# Mutating a minibinder against a Vibrio Mov34/MPN/PAD-1 family protein

The target is a Mov34/MPN/PAD-1 family protein from Vibrio.

Target sequence: MCEPLIMTYLNKTIVVEPNVQLDLQEYRQCRPNQPEQGGTLLGEWRGEHMRVTRITRPQTTDKATRNSFVRCGRTHSKLIRIEWEKSGGLTNYLGEWHTHPEPYPTPSTTDLTNWKRLNGPDPVLLMIQGTVDTWWGILVRGQFYCITNSHSQSLVYE

Starting binder sequence: LQKFVRELMAGELTEEKLDEYDAGPDANVVRPLFGIYLVFFTGSDDDDASEEELEELSEDLQSVIDAAEQ

A model of the two together, with the target as the first chain:
Amino acid sequence: MCEPLIMTYLNKTIVVEPNVQLDLQEYRQCRPNQPEQGGTLLGEWRGEHMRVTRITRPQTTDKATRNSFVRCGRTHSKLIRIEWEKSGGLTNYLGEWHTHPEPYPTPSTTDLTNWKRLNGPDPVLLMIQGTVDTWWGILVRGQFYCITNSHSQSLVYE
Amino acid sequence: LQKFVRELMAGELTEEKLDEYDAGPDANVVRPLFGIYLVFFTGSDDDDASEEELEELSEDLQSVIDAAEQ
Repeated sequence: MCEPLIMTYLNKTIVVEPNVQLDLQEYRQCRPNQPEQGGTLLGEWRGEHMRVTRITRPQTTDKATRNSFVRCGRTHSKLIRIEWEKSGGLTNYLGEWHTHPEPYPTPSTTDLTNWKRLNGPDPVLLMIQGTVDTWWGILVRGQFYCITNSHSQSLVYE
Repeated sequence: LQKFVRELMAGELTEEKLDEYDAGPDANVVRPLFGIYLVFFTGSDDDDASEEELEELSEDLQSVIDAAEQ
């Protein structure tokens, strides 16, 4: 809680601020019929390194079931522009988050299919909040990579 | 920047053109513009945007350009 999460990917550092970790944990799917929730990850580019400082939160316009989540584009896009402006141009879109009802989440085929559309010039950080653990990954040049989340981690190629 | 937004909204940008903008002098503005556009068109509501909603997107992108150029 009081320390940032530090991960590495291809000699690049990803720092997740403690407030982001607390905010994401708030959405854990601990009730049997609770739908998945999600949004976007926001923060700063420091060269090729990332610092995750904020999230966009679930919106009523999102589509979710017990086992699926797809964020609304229009609503989250507006939130991203607002945060960029409020930060004086420092806070950018970095990636996606959503919850899974299981303790040790991994992305589904549906997750990967939806996320593939995010491919572009920048890497896209990906996060799934389980009831116990968190899955982190990244989309780079059309390829998905898993980032091992056990304390301050080295990059793991897969 | 006006050219980038026009090409972006028209779906005319290739990977090569995006790389050129990302390497150019306006990269720090291109990045947020692309992010806003990407999120708008990759959500649960893609292809359902009304003319009014597309105008709102154009206004949001222009707001970023205006802020960057002041």

All structures and effects on binding described here are computed predictions, not measurements.

## Step 1: Position 39

We begin with V to I at binder position 39, in helix 3. The valine packs against target R71, H76, S77, I80 and Y93, and its backbone hydrogen-bonds to R71. The mutation is predicted to leave complex formation essentially unaffected. Isoleucine makes the same contacts, so the site seems to accommodate an extra carbon without rewarding it. The starting design remains the parent sequence.

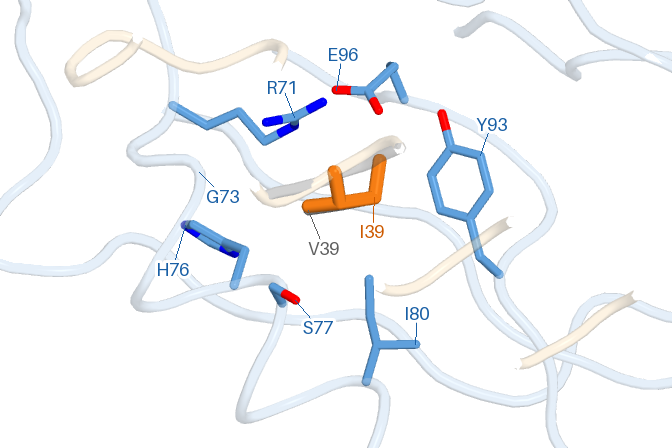
V to I at position 39 near target R71, H76, S77, I80 and Y93, with the old side chain gray, the new one orange and target residues blue. The close-ups each come from a single predicted structure, whose polar contacts are dashed; the text goes by what most predictions agree on, which may be fewer bonds.

## Step 2: Position 22

Next is D to F at position 22, in helix 2, where the aspartate sits near another negative charge, target D122. The model rates this variant as affinity-enhancing. Phenylalanine packs against target P121 and D122, so the gain plausibly combines relief of repulsion with a ring resting on proline. This becomes the parent sequence.

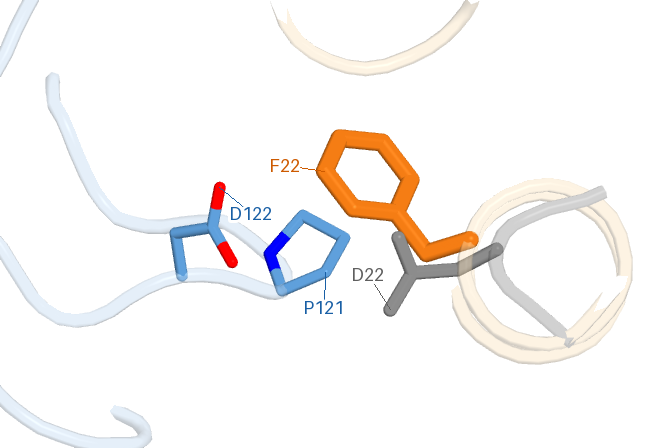
D to F at position 22, beside target P121 and D122.

## Step 3: Position 36

The mutation I to F at position 36 replaces a helix 3 residue that packs on target R81 and hydrogen-bonds through its backbone to S77. For predicted binding, it is detrimental. The ring keeps those contacts and reaches target I80 and W84, but binder A67 loses W84 and binder R31 loses target N92. The extra bulk may displace its neighbors, and we keep isoleucine.

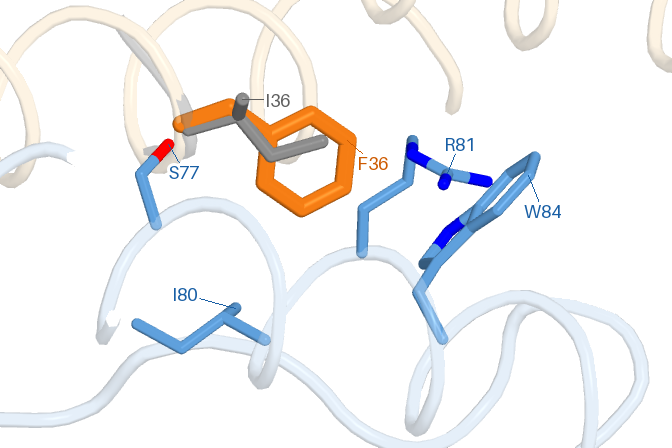
I to F at position 36, with target S77, I80, R81 and W84.

## Step 4: Positions 41, 46 and 68

Here we combine F to L at position 41, D to L at position 46 and A to S at position 68. The F41 backbone hydrogen-bonds to target R117, loop residue D46 pairs with target K63, and A68 grazes target W84. The variant is expected to bind about as strongly as the parent sequence, which stays. The salt bridge goes, but L41 preserves the backbone bond, which needs no particular side chain.

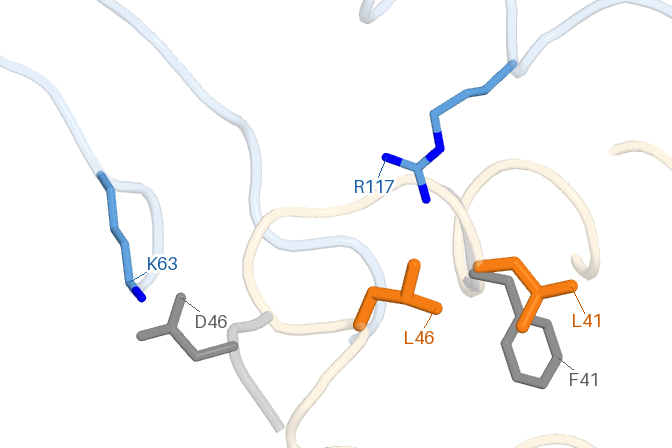
F to L at position 41 and D to L at position 46, with target K63 and R117.

## Step 5: Position 34

In helix 3, F to Y at position 34 adds a hydroxyl to a ring lying against target P121. The modelled interface becomes neither stronger nor weaker. Tyrosine packs on the same proline, and its hydroxyl apparently adds little. We keep phenylalanine.

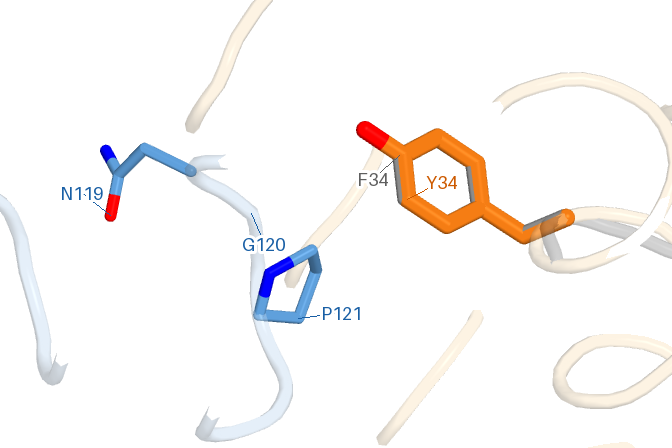
F to Y at position 34, near target N119, G120 and P121.

## Step 6: Positions 22, 42 and 45

This step makes F to K at position 22, T to K at position 42 and D to W at position 45. F22 covers target P121 and D122. In the binder loop, T42 hydrogen-bonds to target R71 and packs on R117 and L118, while D45 pairs with target R74. Together the mutations are predicted to disfavor complex formation, and we discard them.

K22 gains a salt bridge to target D122, but K42 retains only R117, and the tryptophan merely brushes target V70 and R71. Losing the loop's polar contacts while adding positive charge near arginines could explain the result, though no mutation is isolated.

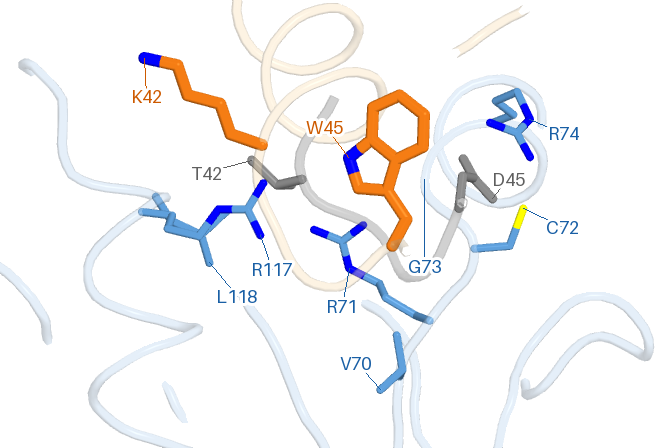
D to W at position 45 and T to K at position 42, with target R71, R74, R117 and L118.

## Step 7: Position 31

Now comes R to F at position 31, in helix 3. The arginine packs on target W45 and N92 and forms a salt bridge with D122. The prediction classes the variant as affinity-lowering. Phenylalanine touches the same residues but cannot pair with the aspartate, and binder D19 also loses its bridge to target R141. Charge seems to matter here, so arginine stays.

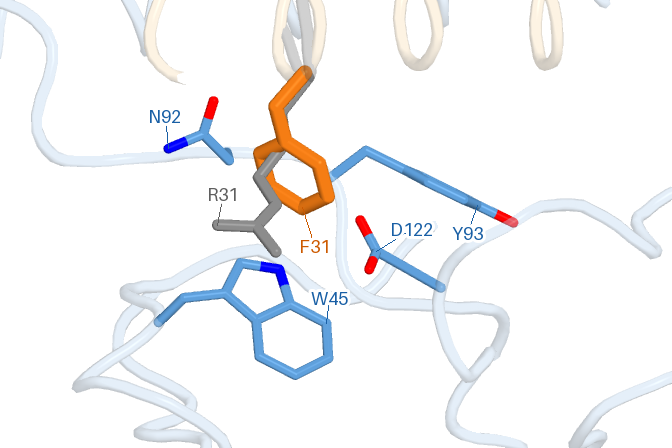
R to F at position 31, among target W45, N92, Y93 and D122.

## Step 8: Positions 22, 53 and 67

We try F to L at position 22, with E to Q at position 53 and A to F at position 67, both in helix 4. The old residues meet target P121 and D122, R74, and W84, respectively. For computed binding, the combination is neutral and is not retained.

F67 extends from target W84 to E85 and G88. Meanwhile L22 touches only P121, and Q53 trades a salt bridge with R74 for a hydrogen bond. Gains and losses may cancel.

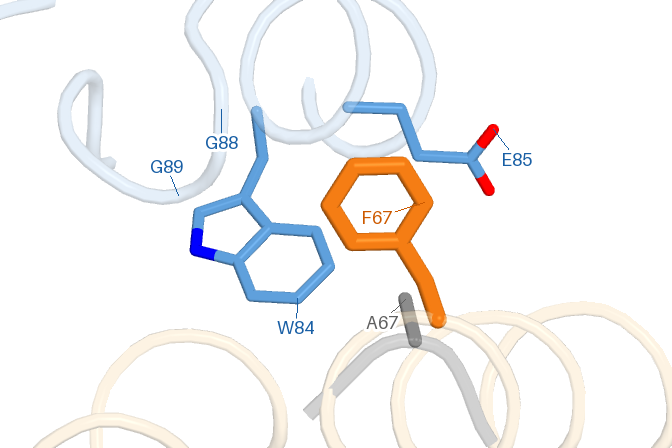
A to F at position 67, with target W84, E85, G88 and G89.

## Step 9: Position 38

The mutation L to V at position 38 shortens a helix 3 side chain resting on target L118. Predicted binding is about as strong as before. Valine still reaches L118, suggesting that either aliphatic residue serves. The parent sequence is unchanged.

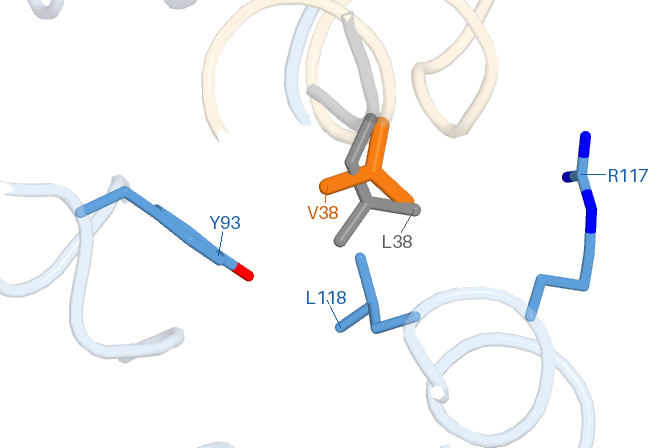
L to V at position 38, near target Y93, R117 and L118.

## Step 10: Position 19

In helix 2, D to L at position 19 replaces the salt-bridge partner of target R141. The interface is expected to hold roughly the same strength. Leucine packs on target P121 instead, perhaps offsetting the lost ion pair. We keep aspartate.

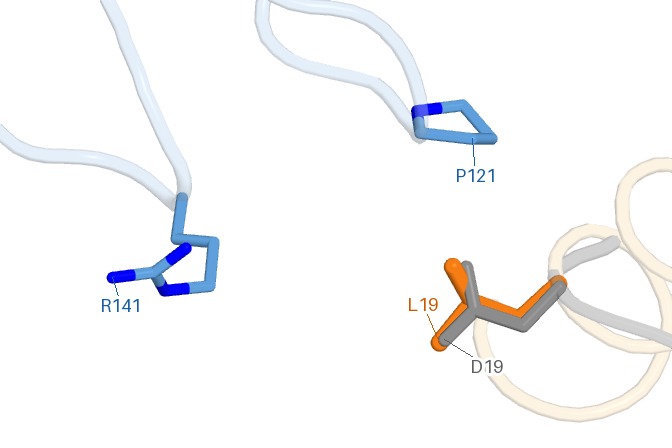
D to L at position 19, with target P121 and R141.

## Step 11: Positions 31, 42 and 63

This variant carries R to Q at position 31, T to D at position 42 and S to K at position 63. R31 pairs with target D122, T42 hydrogen-bonds to target R71, and S63 in helix 4 only skims target R81 and E85. The set likely disfavors complex formation, according to the model, and is dropped.

Q31 offers D122 only a hydrogen bond. D42 pairs with R71 but approaches the like-charged target E96, and binder K63 packs against the positive R81. Binder F41 also loses its backbone bond to target R117. Blame cannot be assigned, although neutralizing position 31 echoes step 7.

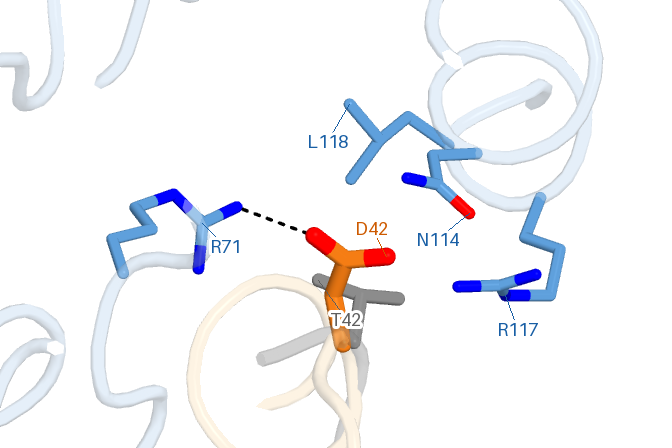
T to D at position 42, with target R71, N114, R117 and L118.

## Step 12: Positions 40, 47 and 49

We make F to E at position 40, D to S at position 47 and A to V at position 49. F40 packs on target R74 and S77, the D47 backbone hydrogen-bonds to R74, and A49 scarcely reaches it. The variant is computed to be affinity-preserving and is not adopted. E40 forms a salt bridge with R74 and a hydrogen bond with S77, possibly substituting for the ring. Neither S47 nor V49 holds a steady contact.

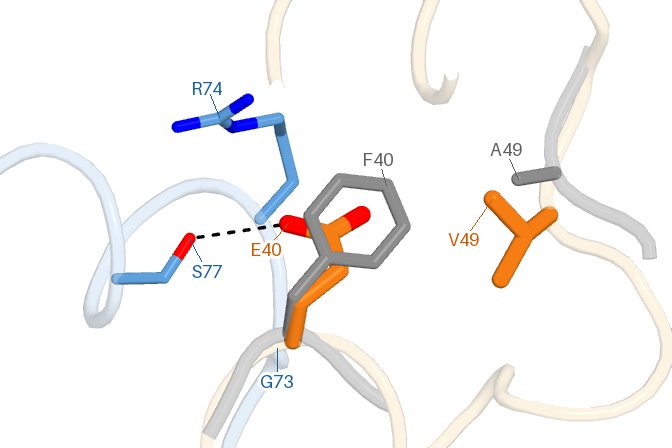
F to E at position 40 and A to V at position 49, near target G73, R74 and S77.

## Step 13: Position 56

In helix 4, E to N at position 56 removes a charge paired with target K78. For binding, the predicted effect is neutral. Asparagine makes no lasting target contact, suggesting that this bridge is dispensable. The parent sequence stands.

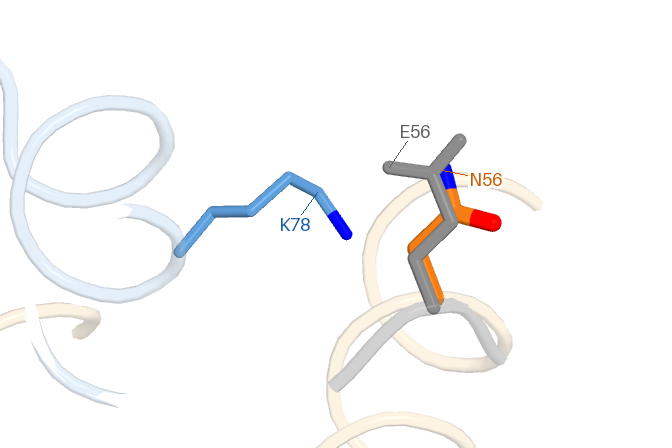
E to N at position 56, with target K78.

## Step 14: Position 53

Nearby, E to A at position 53 trims a residue that packs on and pairs with target R74. The variant probably binds as strongly in the model. Alanine still touches R74, and binder E56 picks up a salt bridge to it, which may compensate. We keep glutamate.

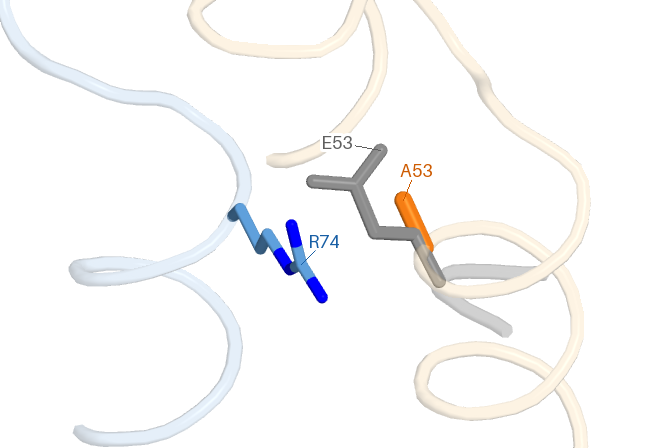
E to A at position 53, with target R74.

## Step 15: Positions 19, 44 and 48

Next we combine D to S at position 19, S to D at position 44 and D to P at position 48. D19 pairs with target R141, S44 packs on target K63 and V70 and hydrogen-bonds to the R71 backbone, and D48 grazes target R74. The predicted interface is no stronger or weaker, so the parent sequence stays. The replacements make glancing contacts at most, and the structure does not explain why these losses cost so little.

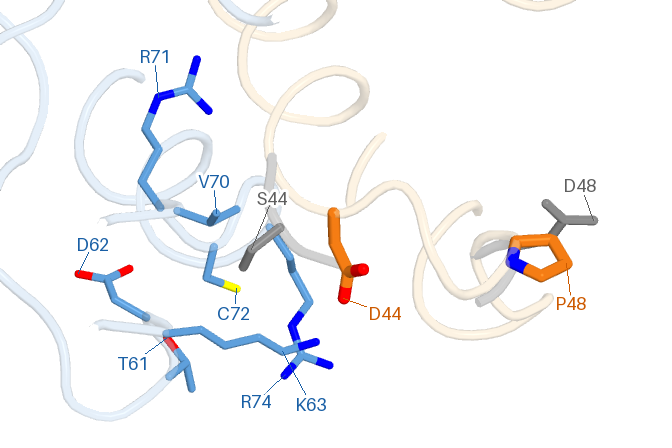
S to D at position 44 and D to P at position 48, with target K63, V70, R71 and R74.

## Step 16: Position 45

The mutation D to F at position 45 replaces the loop aspartate that engages both the charge and the backbone of target R74. Complex formation is predicted to be largely unaffected. The ring settles against target D62, K63, V70 and C72, while binder G43 gains a backbone hydrogen bond with target G73. We keep aspartate, but the loop seems to have alternatives, so losing this charge is unlikely to explain step 6 alone.

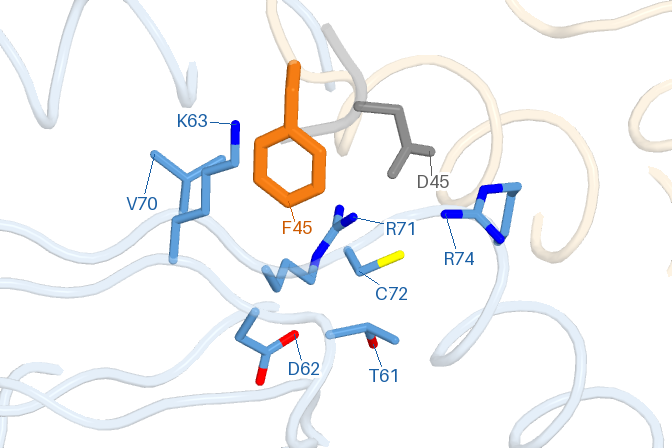
D to F at position 45, with target D62, K63, V70, C72 and R74.

## Step 17: Positions 48, 63 and 67

Here we make D to N at position 48, S to K at position 63 and A to F at position 67. D48 lightly touches target R74, S63 skims target R81 and E85, and A67 packs on target W84. The variant is predicted to be affinity-enhancing and becomes the parent sequence.

N48 remains peripheral, binder K63 packs on R81 despite their like charges, and F67 spreads across target W84, E85 and G88. The broader packing is a plausible cause, but F67 appeared in the neutral step 8 and K63 in the unfavorable step 11, so neither earns individual credit.

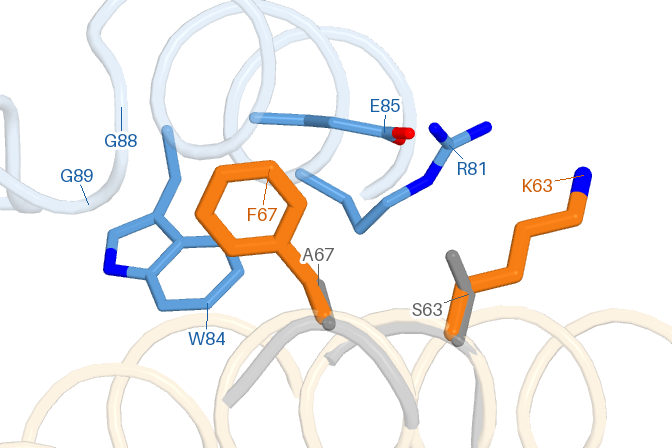
A to F at position 67 and S to K at position 63, with target R81, W84, E85 and G88.

## The resulting design

The best design carries the mutations of steps 2 and 17. Its interface is modelled with confidence, and its predicted binding is far better than that of the starting design.

Final binder sequence: LQKFVRELMAGELTEEKLDEYFAGPDANVVRPLFGIYLVFFTGSDDDNASEEELEELSEDLQKVIDFAEQ

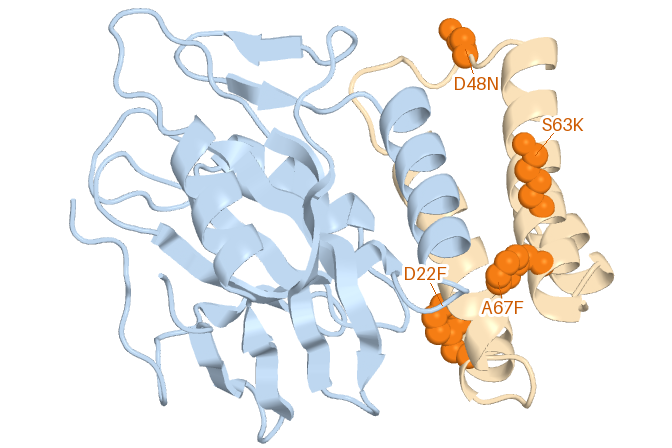
The whole final complex, with the target pale blue, the binder pale orange and side chains that differ from the start as orange spheres.

## What this target wants

Binder helix 3 and the following loop form the center of the modelled interface. The predictions favor R31 opposite target D122 and an aliphatic I36 against target R81. Valine and isoleucine serve equally at position 39, as do leucine and valine at 38, and phenylalanine and tyrosine at 34. T42, hydrogen-bonded to target R71, seems worth keeping, although both replacements were tested only in combination.

On the flanks, the predictions favor phenylalanine at position 22 over target P121, and F67 against target W84 when accompanied by K63 and N48. The binder's acidic residues at 19, 45, 53 and 56 complement the target's positive charges, but each appears individually replaceable.

The predictions argue against aspartate at position 22 beside target D122, a bulky ring at 36 and loss of the positive charge at 31. More tentatively, they disfavor either charge at position 42.